# Tuning an antibody against a HigB toxin

Target, a bacterial HigB family toxin: MRVIAKKILRDFWESHADCEQQLKAWFQEANKAEWKNPNEIKQEYPSASILNGNRIVFNIKGNNYRLIVKINYDYQMIWIRFIGTHSEYDKINATEI

Starting antibody Fv: VH: QVQLVQSGAEVKKPGSSVKVSCKASGGSFSRLLLSWVRQAPGQGLEWMGWIIPYDGTTNYAQKFQGRVIITADESSNTAYMELNSLKSEDTAVYYCAKDAAKDYLLADGGDFGGFDIWGQGTMVTVSS VL: DIVLTQTPLSLPVSLGDQASISCRSSQSLLTSEGITLLHWYLQKPGQSPKLLIYKVSNRASGVPDRFSGSGSGTDFTLKISRVEAEDLGVYFCSQIGKGFRTTFGAGTKLELK

Predicted starting complex, target first:
Amino acid sequence: MRVIAKKILRDFWESHADCEQQLKAWFQEANKAEWKNPNEIKQEYPSASILNGNRIVFNIKGNNYRLIVKINYDYQMIWIRFIGTHSEYDKINATEI
Amino acid sequence: QVQLVQSGAEVKKPGSSVKVSCKASGGSFSRLLLSWVRQAPGQGLEWMGWIIPYDGTTNYAQKFQGRVIITADESSNTAYMELNSLKSEDTAVYYCAKDAAKDYLLADGGDFGGFDIWGQGTMVTVSS
Amino acid sequence: DIVLTQTPLSLPVSLGDQASISCRSSQSLLTSEGITLLHWYLQKPGQSPKLLIYKVSNRASGVPDRFSGSGSGTDFTLKISRVEAEDLGVYFCSQIGKGFRTTFGAGTKLELK
Repeated sequence: MRVIAKKILRDFWESHADCEQQLKAWFQEANKAEWKNPNEIKQEYPSASILNGNRIVFNIKGNNYRLIVKINYDYQMIWIRFIGTHSEYDKINATEI
Repeated sequence: QVQLVQSGAEVKKPGSSVKVSCKASGGSFSRLLLSWVRQAPGQGLEWMGWIIPYDGTTNYAQKFQGRVIITADESSNTAYMELNSLKSEDTAVYYCAKDAAKDYLLADGGDFGGFDIWGQGTMVTVSS
Repeated sequence: DIVLTQTPLSLPVSLGDQASISCRSSQSLLTSEGITLLHWYLQKPGQSPKLLIYKVSNRASGVPDRFSGSGSGTDFTLKISRVEAEDLGVYFCSQIGKGFRTTFGAGTKLELK
């Protein structure tokens, strides 16, 4: 799927080096994937949370970081909405971001 | 309002390359979706590809894959389209155009529109 | 890629006539969210194309209300209730699909009889 945009992830791991390898692995997998629905994502990422508004929350580096994406399955497009620590995630509305 | 101004007309020989520029003003360049569209004389419109200048993410029409390179320079608010291995059938007016959404990093399905702003076009003539 | 077929390719009219242009897609443009990214452009001689109608039926800024778009799924129509001289030119439909790839119809030339 087309991921918009890798730079958001790169800027984050440049200041949070401990998640760099897992974010790169996620990007490579998402970029190759042809996910048709949220359940296919859940099969590959069992700890992911499916939210309203076509949003998925991924856990990165165990429970330390949250990655929120918005997905359009018809267009095969993924938007990075948020990447941050667990505490930063608690301050936002994941279904509205 | 965003304005798109393109480089001047070019005459090229078969087998050469052309690089057309598109300078944006009046908007947030890095967050636009910019497309290149061409039109051969007396023919219809043909989409070539798009770029999001924020990190250079592109998508190309299959017909041009391997021959077209779309780039962007945020410091000059300028996008570029390079077409390689030119043939006489590449003779066309080349347009840059922006999609109506104001911020493609924050876009969703409701924000997408058509190409609401177009450059003036750049005539590229390929002749032997 | 999705093919858009426009009919007619040439539409001769008199000023004041109603005009109707068809755009048919090779597959449904309706998304699971109920969105249809089908657009119409007018290109006047020697000019860049201009956005006329977006998302089937929404008029772009400054477009007169004599222009209307309709349709769903695979069949779409642009109507001009009373053709004026400034409406002459080539009309293109377009669609945005997977990967935000764009395709255009071949165009319909609206011209005087």

The site spans strand residues Arg2, Ile4, Lys70, Asn72, Gln76, Met77, Trp79 and Arg81, helical Lys6 to Ile8, and loop residues Ala5, Asn54, Asp74 and Tyr75. Antibody residues carry VH or VL, numbered sequentially along each chain; unlabelled residues are the target's.

All structures and effects here are computed, not measured. Each candidate is compared with the reference, the best design so far, which stays unless a replacement is stated.

## Candidate 1

Q: VH Trp50→Met, VH Asp108→Glu and VL Thr31→Asn replace contacts with Arg2, Lys70 and Asp74/Tyr75, respectively. Positive, negative or null for affinity?

A: Strongly negative, the prediction says. No reliable pose emerges, so the cause stays unknown.

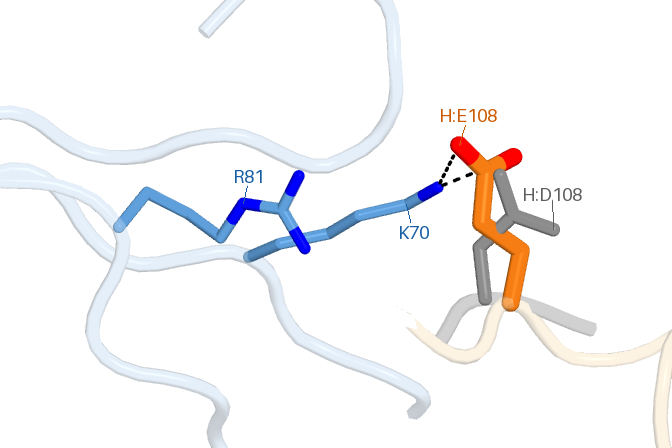
VH Asp108→Glu with Lys70 and Arg81, showing the old side chain gray, the new orange and the target blue. Here and below, any dashes link polar atoms that lie close in one sampled model; the text follows the consensus of the predictions, so the two can differ.

## Candidate 2

Q: VH Asp108→Leu removes a Lys70 salt bridge, while VL Ser32→Asn and VL Leu37→Met alter contacts with Asp74 and Tyr75. Better or worse binding?

A: Far worse, as modelled, again with an uncertain pose. Both candidates alter VH Asp108, hinting that its charge and length matter.

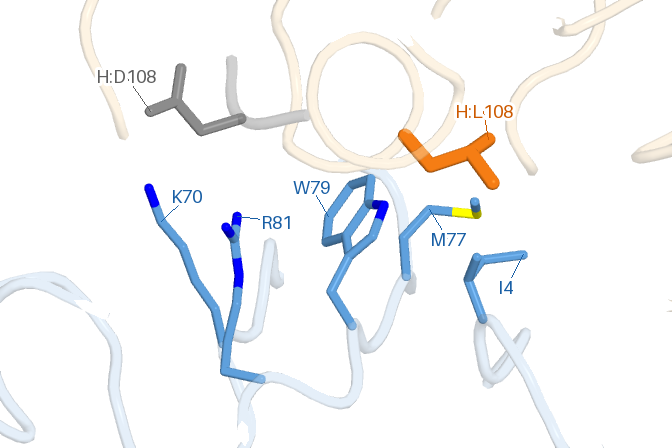
VH Asp108→Leu, laid onto the earlier pose, with Lys70, Trp79 and Arg81.

## Candidate 3

Q: Do VH Tyr54→Ser, VH Asn59→Ser and VL Glu33→Leu damage the interface? The originals touch Ala5/Lys7/Ile8, Arg2 and Asn54, respectively.

A: Yes, predicted binding suffers badly. The replacements only graze the target, and backbone hydrogen bonds to Arg81 disappear. Serine is probably too small to cover the helix.

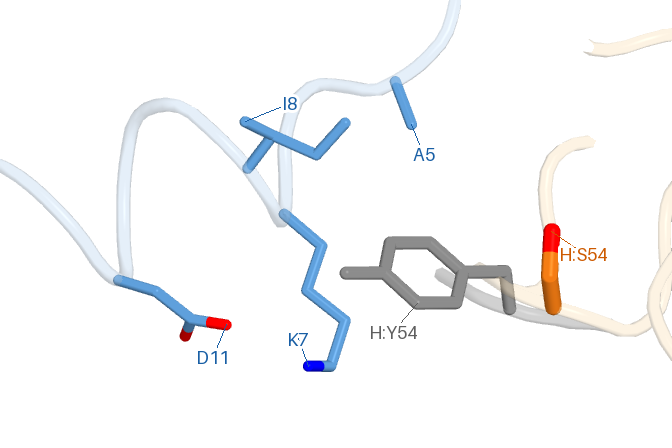
VH Tyr54→Ser with Ala5, Lys7 and Ile8.

## Candidate 4

Q: VH Ile52→Tyr, VH Thr58→Gln and VL Lys98→Met change residues touching Ile4, Arg2 and Gln76, respectively. Is affinity gained or lost?

A: It is predicted to fall. Those contacts persist and the methionine adds Tyr75, but VH Asp55 loses its hydrogen bond to Lys7's backbone. The cause is unclear.

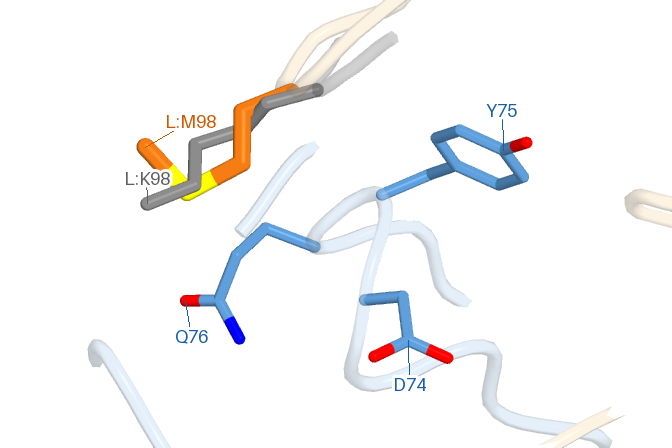
VL Lys98→Met with Tyr75 and Gln76.

## Candidate 5

Q: How would you rate VH Thr57→Asp and VH Leu105→Ile? Both originals merely brush Ile4 and its surroundings.

A: Positive for predicted affinity; this becomes the reference. VH Asp57 forms a salt bridge with Arg2, a plausible source of the gain, while VH Ile105 stays in light contact. The Lys7 hydrogen bond goes here too, so it seems dispensable.

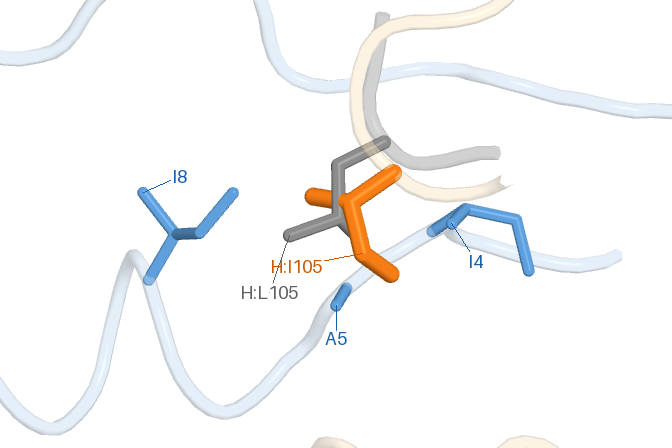
VH Leu105→Ile with Ile4, Ala5 and Ile8.

## Candidate 6

Q: Do VH Tyr104→Phe, VH Leu106→Ile and VL Phe100→Leu leave binding better or worse? The originals contact Ile4/Trp79, Arg81 and Tyr75/Met77/Trp79, respectively.

A: Better, as computed, and all three are kept. VH Phe104 now rests against Trp79, which VL Leu100 releases, and VH Phe112 gains Tyr75. The backbone hydrogen bonds survive. Dropping the hydroxyl may suit this hydrophobic patch.

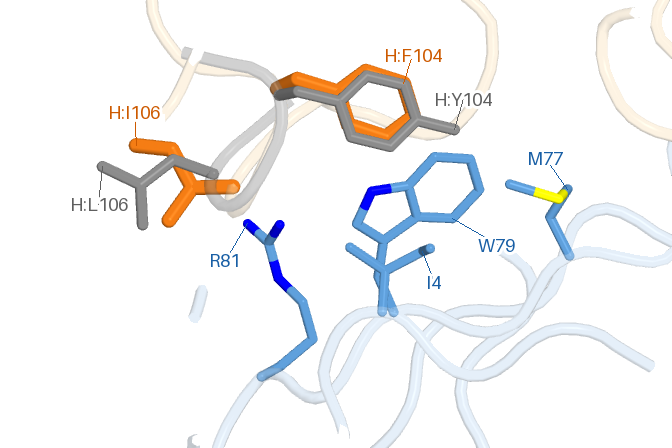
VH Tyr104→Phe and VH Leu106→Ile with Ile4, Trp79 and Arg81.

## Candidate 7

Q: Do VH Gly109→Pro and VL Gly99→Asp harm the interface? The first glycine grazes Asn72; the second hydrogen-bonds to Tyr75's backbone.

A: No, modelled binding holds. The proline meets Asn72, Tyr75 and Trp79, and the aspartate pairs with Arg2. However, VH Asn59 loses its Arg2 hydrogen bond, and VH Phe112 and VL Leu100 leave Tyr75, perhaps cancelling the gains.

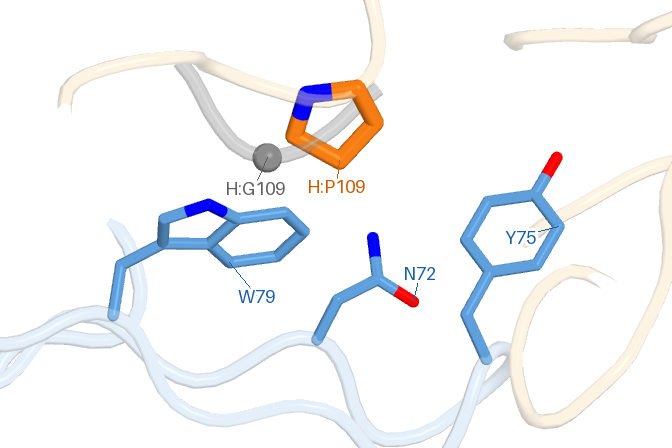
VH Gly109→Pro with Asn72, Tyr75 and Trp79.

## Candidate 8

Q: VH Ile105→Val shortens a residue skimming Ile4, Ile8 and Trp79, and VL Lys98→Arg enlarges one against Gln76. Does affinity rise or fall?

A: It is expected to fall. Both keep their partners, so the contacts leave this unexplained.

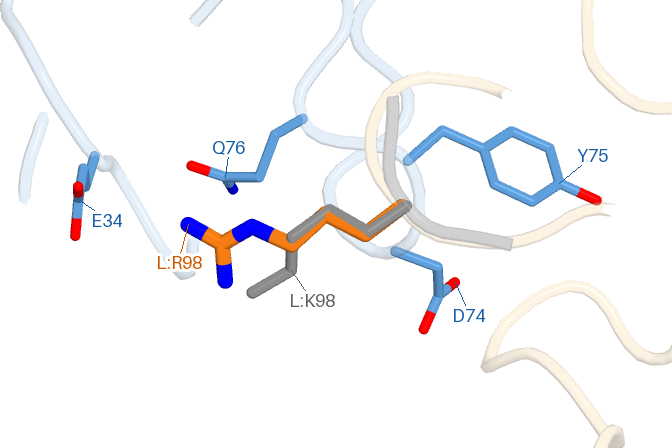
VL Lys98→Arg with Asp74, Tyr75 and Gln76.

## Candidate 9

Q: How do VL Ser32→His and VL Leu37→Lys rate? The serine hydrogen-bonds to Asp74, and the leucine lies against Tyr75.

A: Null, by prediction. The histidine trades a side-chain hydrogen bond for packing and keeps the backbone one. Lysine's long hydrocarbon stem probably stands in for leucine.

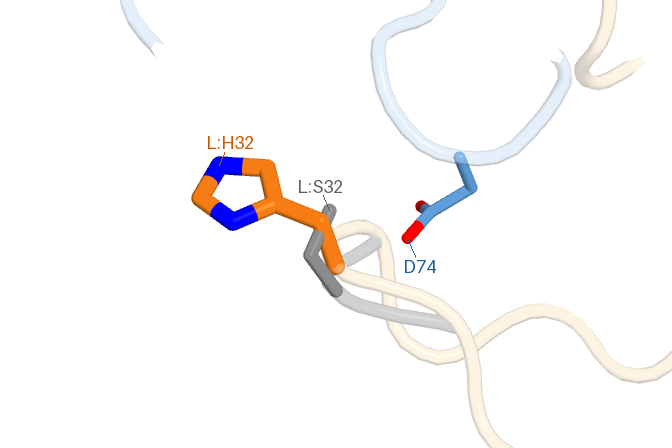
VL Ser32→His with Asp74.

## Candidate 10

Q: VH Trp50→Ser removes a ring from Arg2, and VL Gly99→Trp adds one where the backbone bonds to Tyr75. Better or worse?

A: Neither; computed binding is about equal. VL Trp99 keeps that bond, covers Arg2 and Gln76, and hydrogen-bonds to Arg2, apparently offsetting the Arg2 contacts that VH positions 50, 58 and 59 give up.

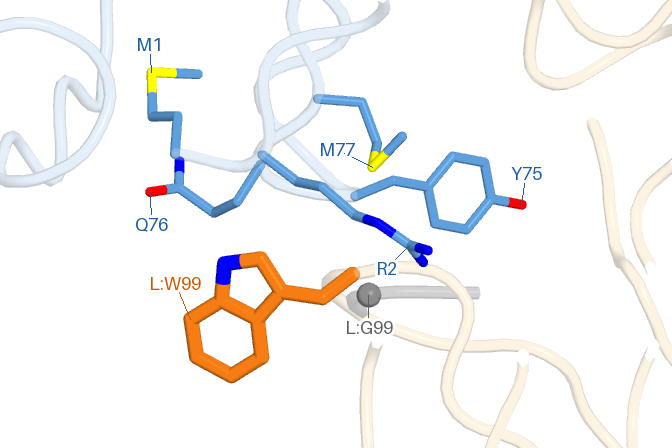
VL Gly99→Trp with Arg2, Tyr75 and Gln76.

## Candidate 11

Q: Do VL Ile96→Leu and VL Gly97→Trp, both at residues scarcely reaching Tyr75, damage the interface?

A: No, predicted binding benefits, making this the reference. VL Trp97 settles against Asp74, and VH Asp57 adds packing on Arg2. The large ring plausibly fills unused space, though the leucine may contribute.

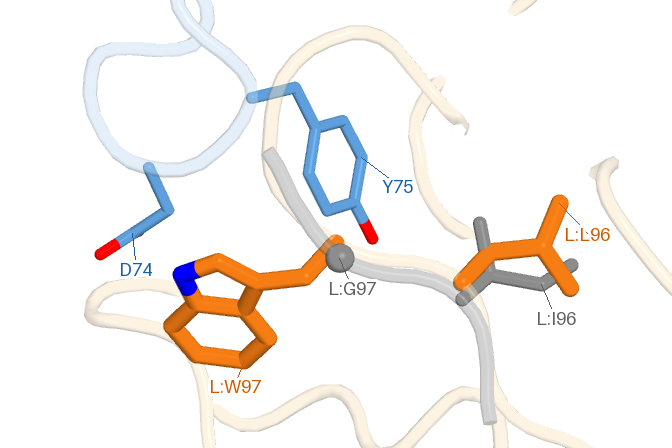
VL Gly97→Trp and VL Ile96→Leu with Asp74 and Tyr75.

## Candidate 12

Q: Do VH Phe104→Trp and VH Ile105→Leu gain or lose affinity? The phenylalanine presses on Ile4 and Trp79, which the isoleucine brushes.

A: They lose heavily, as modelled. The tryptophan keeps the backbone bond to Trp79 but packs against neither residue, suggesting it is too bulky. The leucine still touches lightly.

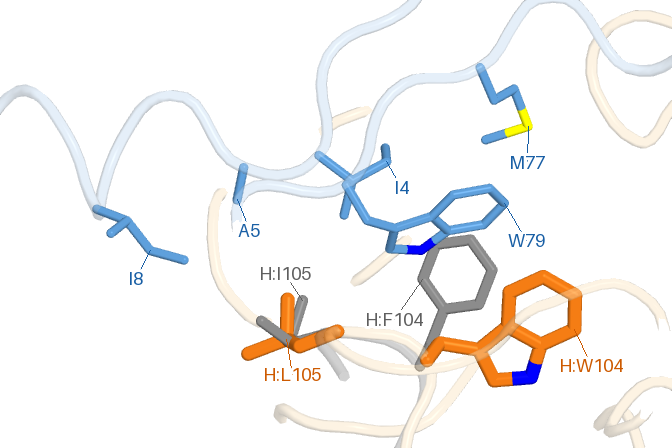
VH Phe104→Trp and VH Ile105→Leu with Ile4, Ile8 and Trp79.

## Candidate 13

Q: How do VH Asp57→Val, VH Phe104→Tyr and VL Leu37→Ser rate? The originals engage Arg2, Ile4/Trp79 and Tyr75, respectively.

A: Negative for predicted affinity. The serine hydrogen-bonds to Tyr75, but the Arg2 salt bridge and the ring's hydrophobic packing both vanish, and either loss could be responsible.

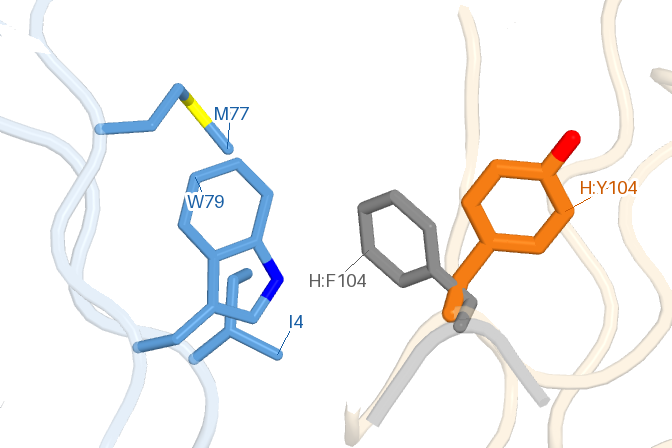
VH Phe104→Tyr with Ile4, Met77 and Trp79.

## Candidate 14

Q: Is binding better or worse with VL Leu37→Ser and VL Lys98→Val, at residues resting on Tyr75 and Gln76?

A: Neither, the prediction suggests. The valine still meets Gln76, so positive charge seems unnecessary. The serine bonds to Tyr75, while VL Leu96 and VL Trp97 pack against that ring, perhaps compensating for the leucine.

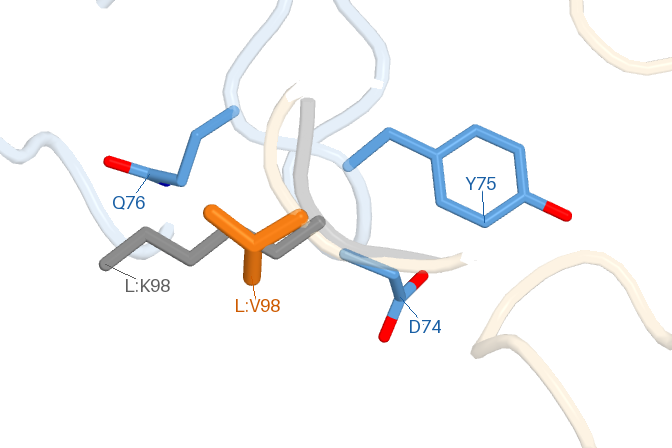
VL Lys98→Val with Tyr75 and Gln76.

## Candidate 15

Q: Does pairing VH Ala100→Ser, which has no stable target contact, with VL Leu37→Ser, beside Tyr75, hurt the interface?

A: No, computed binding holds. VH Ser100 stays uninvolved, and VL Ser37 again bonds to Tyr75. This tolerance points to the VH changes as candidate 13's problem.

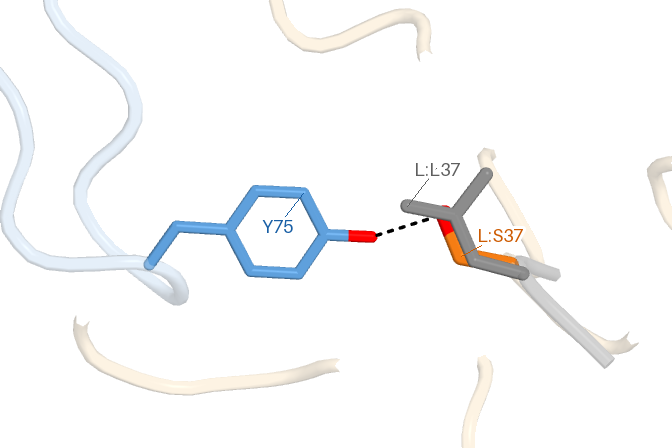
VL Leu37→Ser with Tyr75.

## Candidate 16

Q: VH Ile52→Leu, VH Tyr54→His and VH Phe112→Ala replace residues covering Ile4, Ala5/Lys7/Ile8 and Tyr75/Trp79, respectively. Is affinity gained or lost?

A: Lost, by prediction. The leucine retains Ile4, but the histidine holds only Lys7 and the alanine makes no lasting contact. Reduced aromatic coverage is the likely cost.

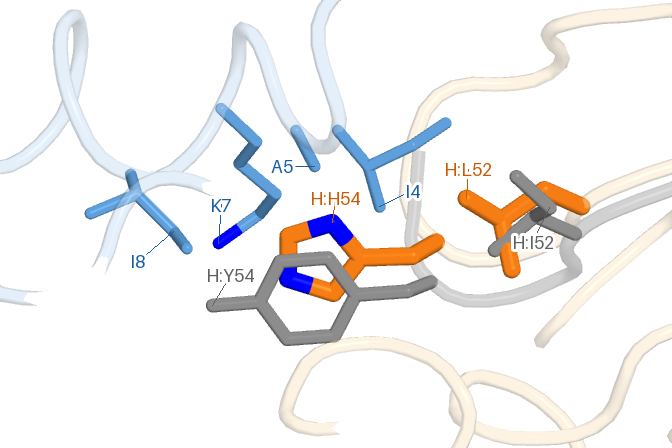
VH Tyr54→His and VH Ile52→Leu with Ile4, Ala5, Lys7 and Ile8.

## What this target wants

Candidate 11 is best overall, with a confidently modelled interface and far better predicted binding than the start. It carries VH Asp57, Phe104, Ile105 and Ile106, plus VL Leu96, Trp97 and Leu100.

Final sequence: VH: QVQLVQSGAEVKKPGSSVKVSCKASGGSFSRLLLSWVRQAPGQGLEWMGWIIPYDGDTNYAQKFQGRVIITADESSNTAYMELNSLKSEDTAVYYCAKDAAKDFIIADGGDFGGFDIWGQGTMVTVSS VL: DIVLTQTPLSLPVSLGDQASISCRSSQSLLTSEGITLLHWYLQKPGQSPKLLIYKVSNRASGVPDRFSGSGSGTDFTLKISRVEAEDLGVYFCSQLWKGLRTTFGAGTKLELK

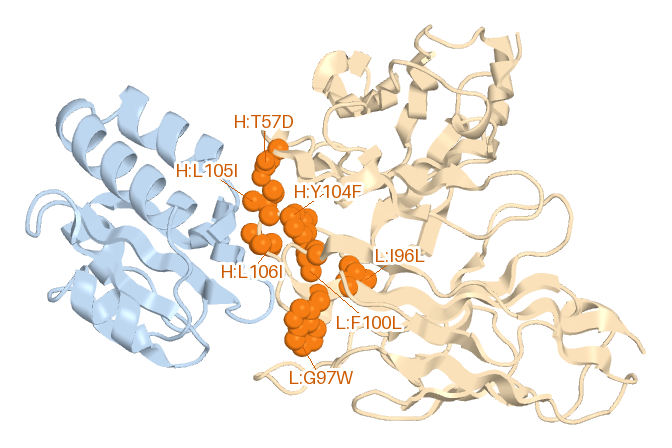
The final complex, target pale blue and binder pale orange, with side chains that differ from the start as orange spheres.

Because changes come in groups, individual roles are inferred. The predictions favor aspartates at VH 57 and VH 108, facing Arg2 and Lys70. They favor aromatic cover: VH Tyr54 on the helix, VH Phe104 on Ile4 and Trp79, VH Phe112 on Tyr75 and Trp79, and VL Trp97 on Asp74. Isoleucine appears to suit VH 105. The best design also retains backbone hydrogen bonds from VH 104, 106 and 107 to Trp79 and Arg81, and from VL 99 to Tyr75.

VL 37 tolerates several side chains, and VH Trp50 seems replaceable when another ring covers Arg2. The predictions argue against replacing either aspartate, enlarging VH Phe104, or shrinking the rings at VH 54 and VH 112.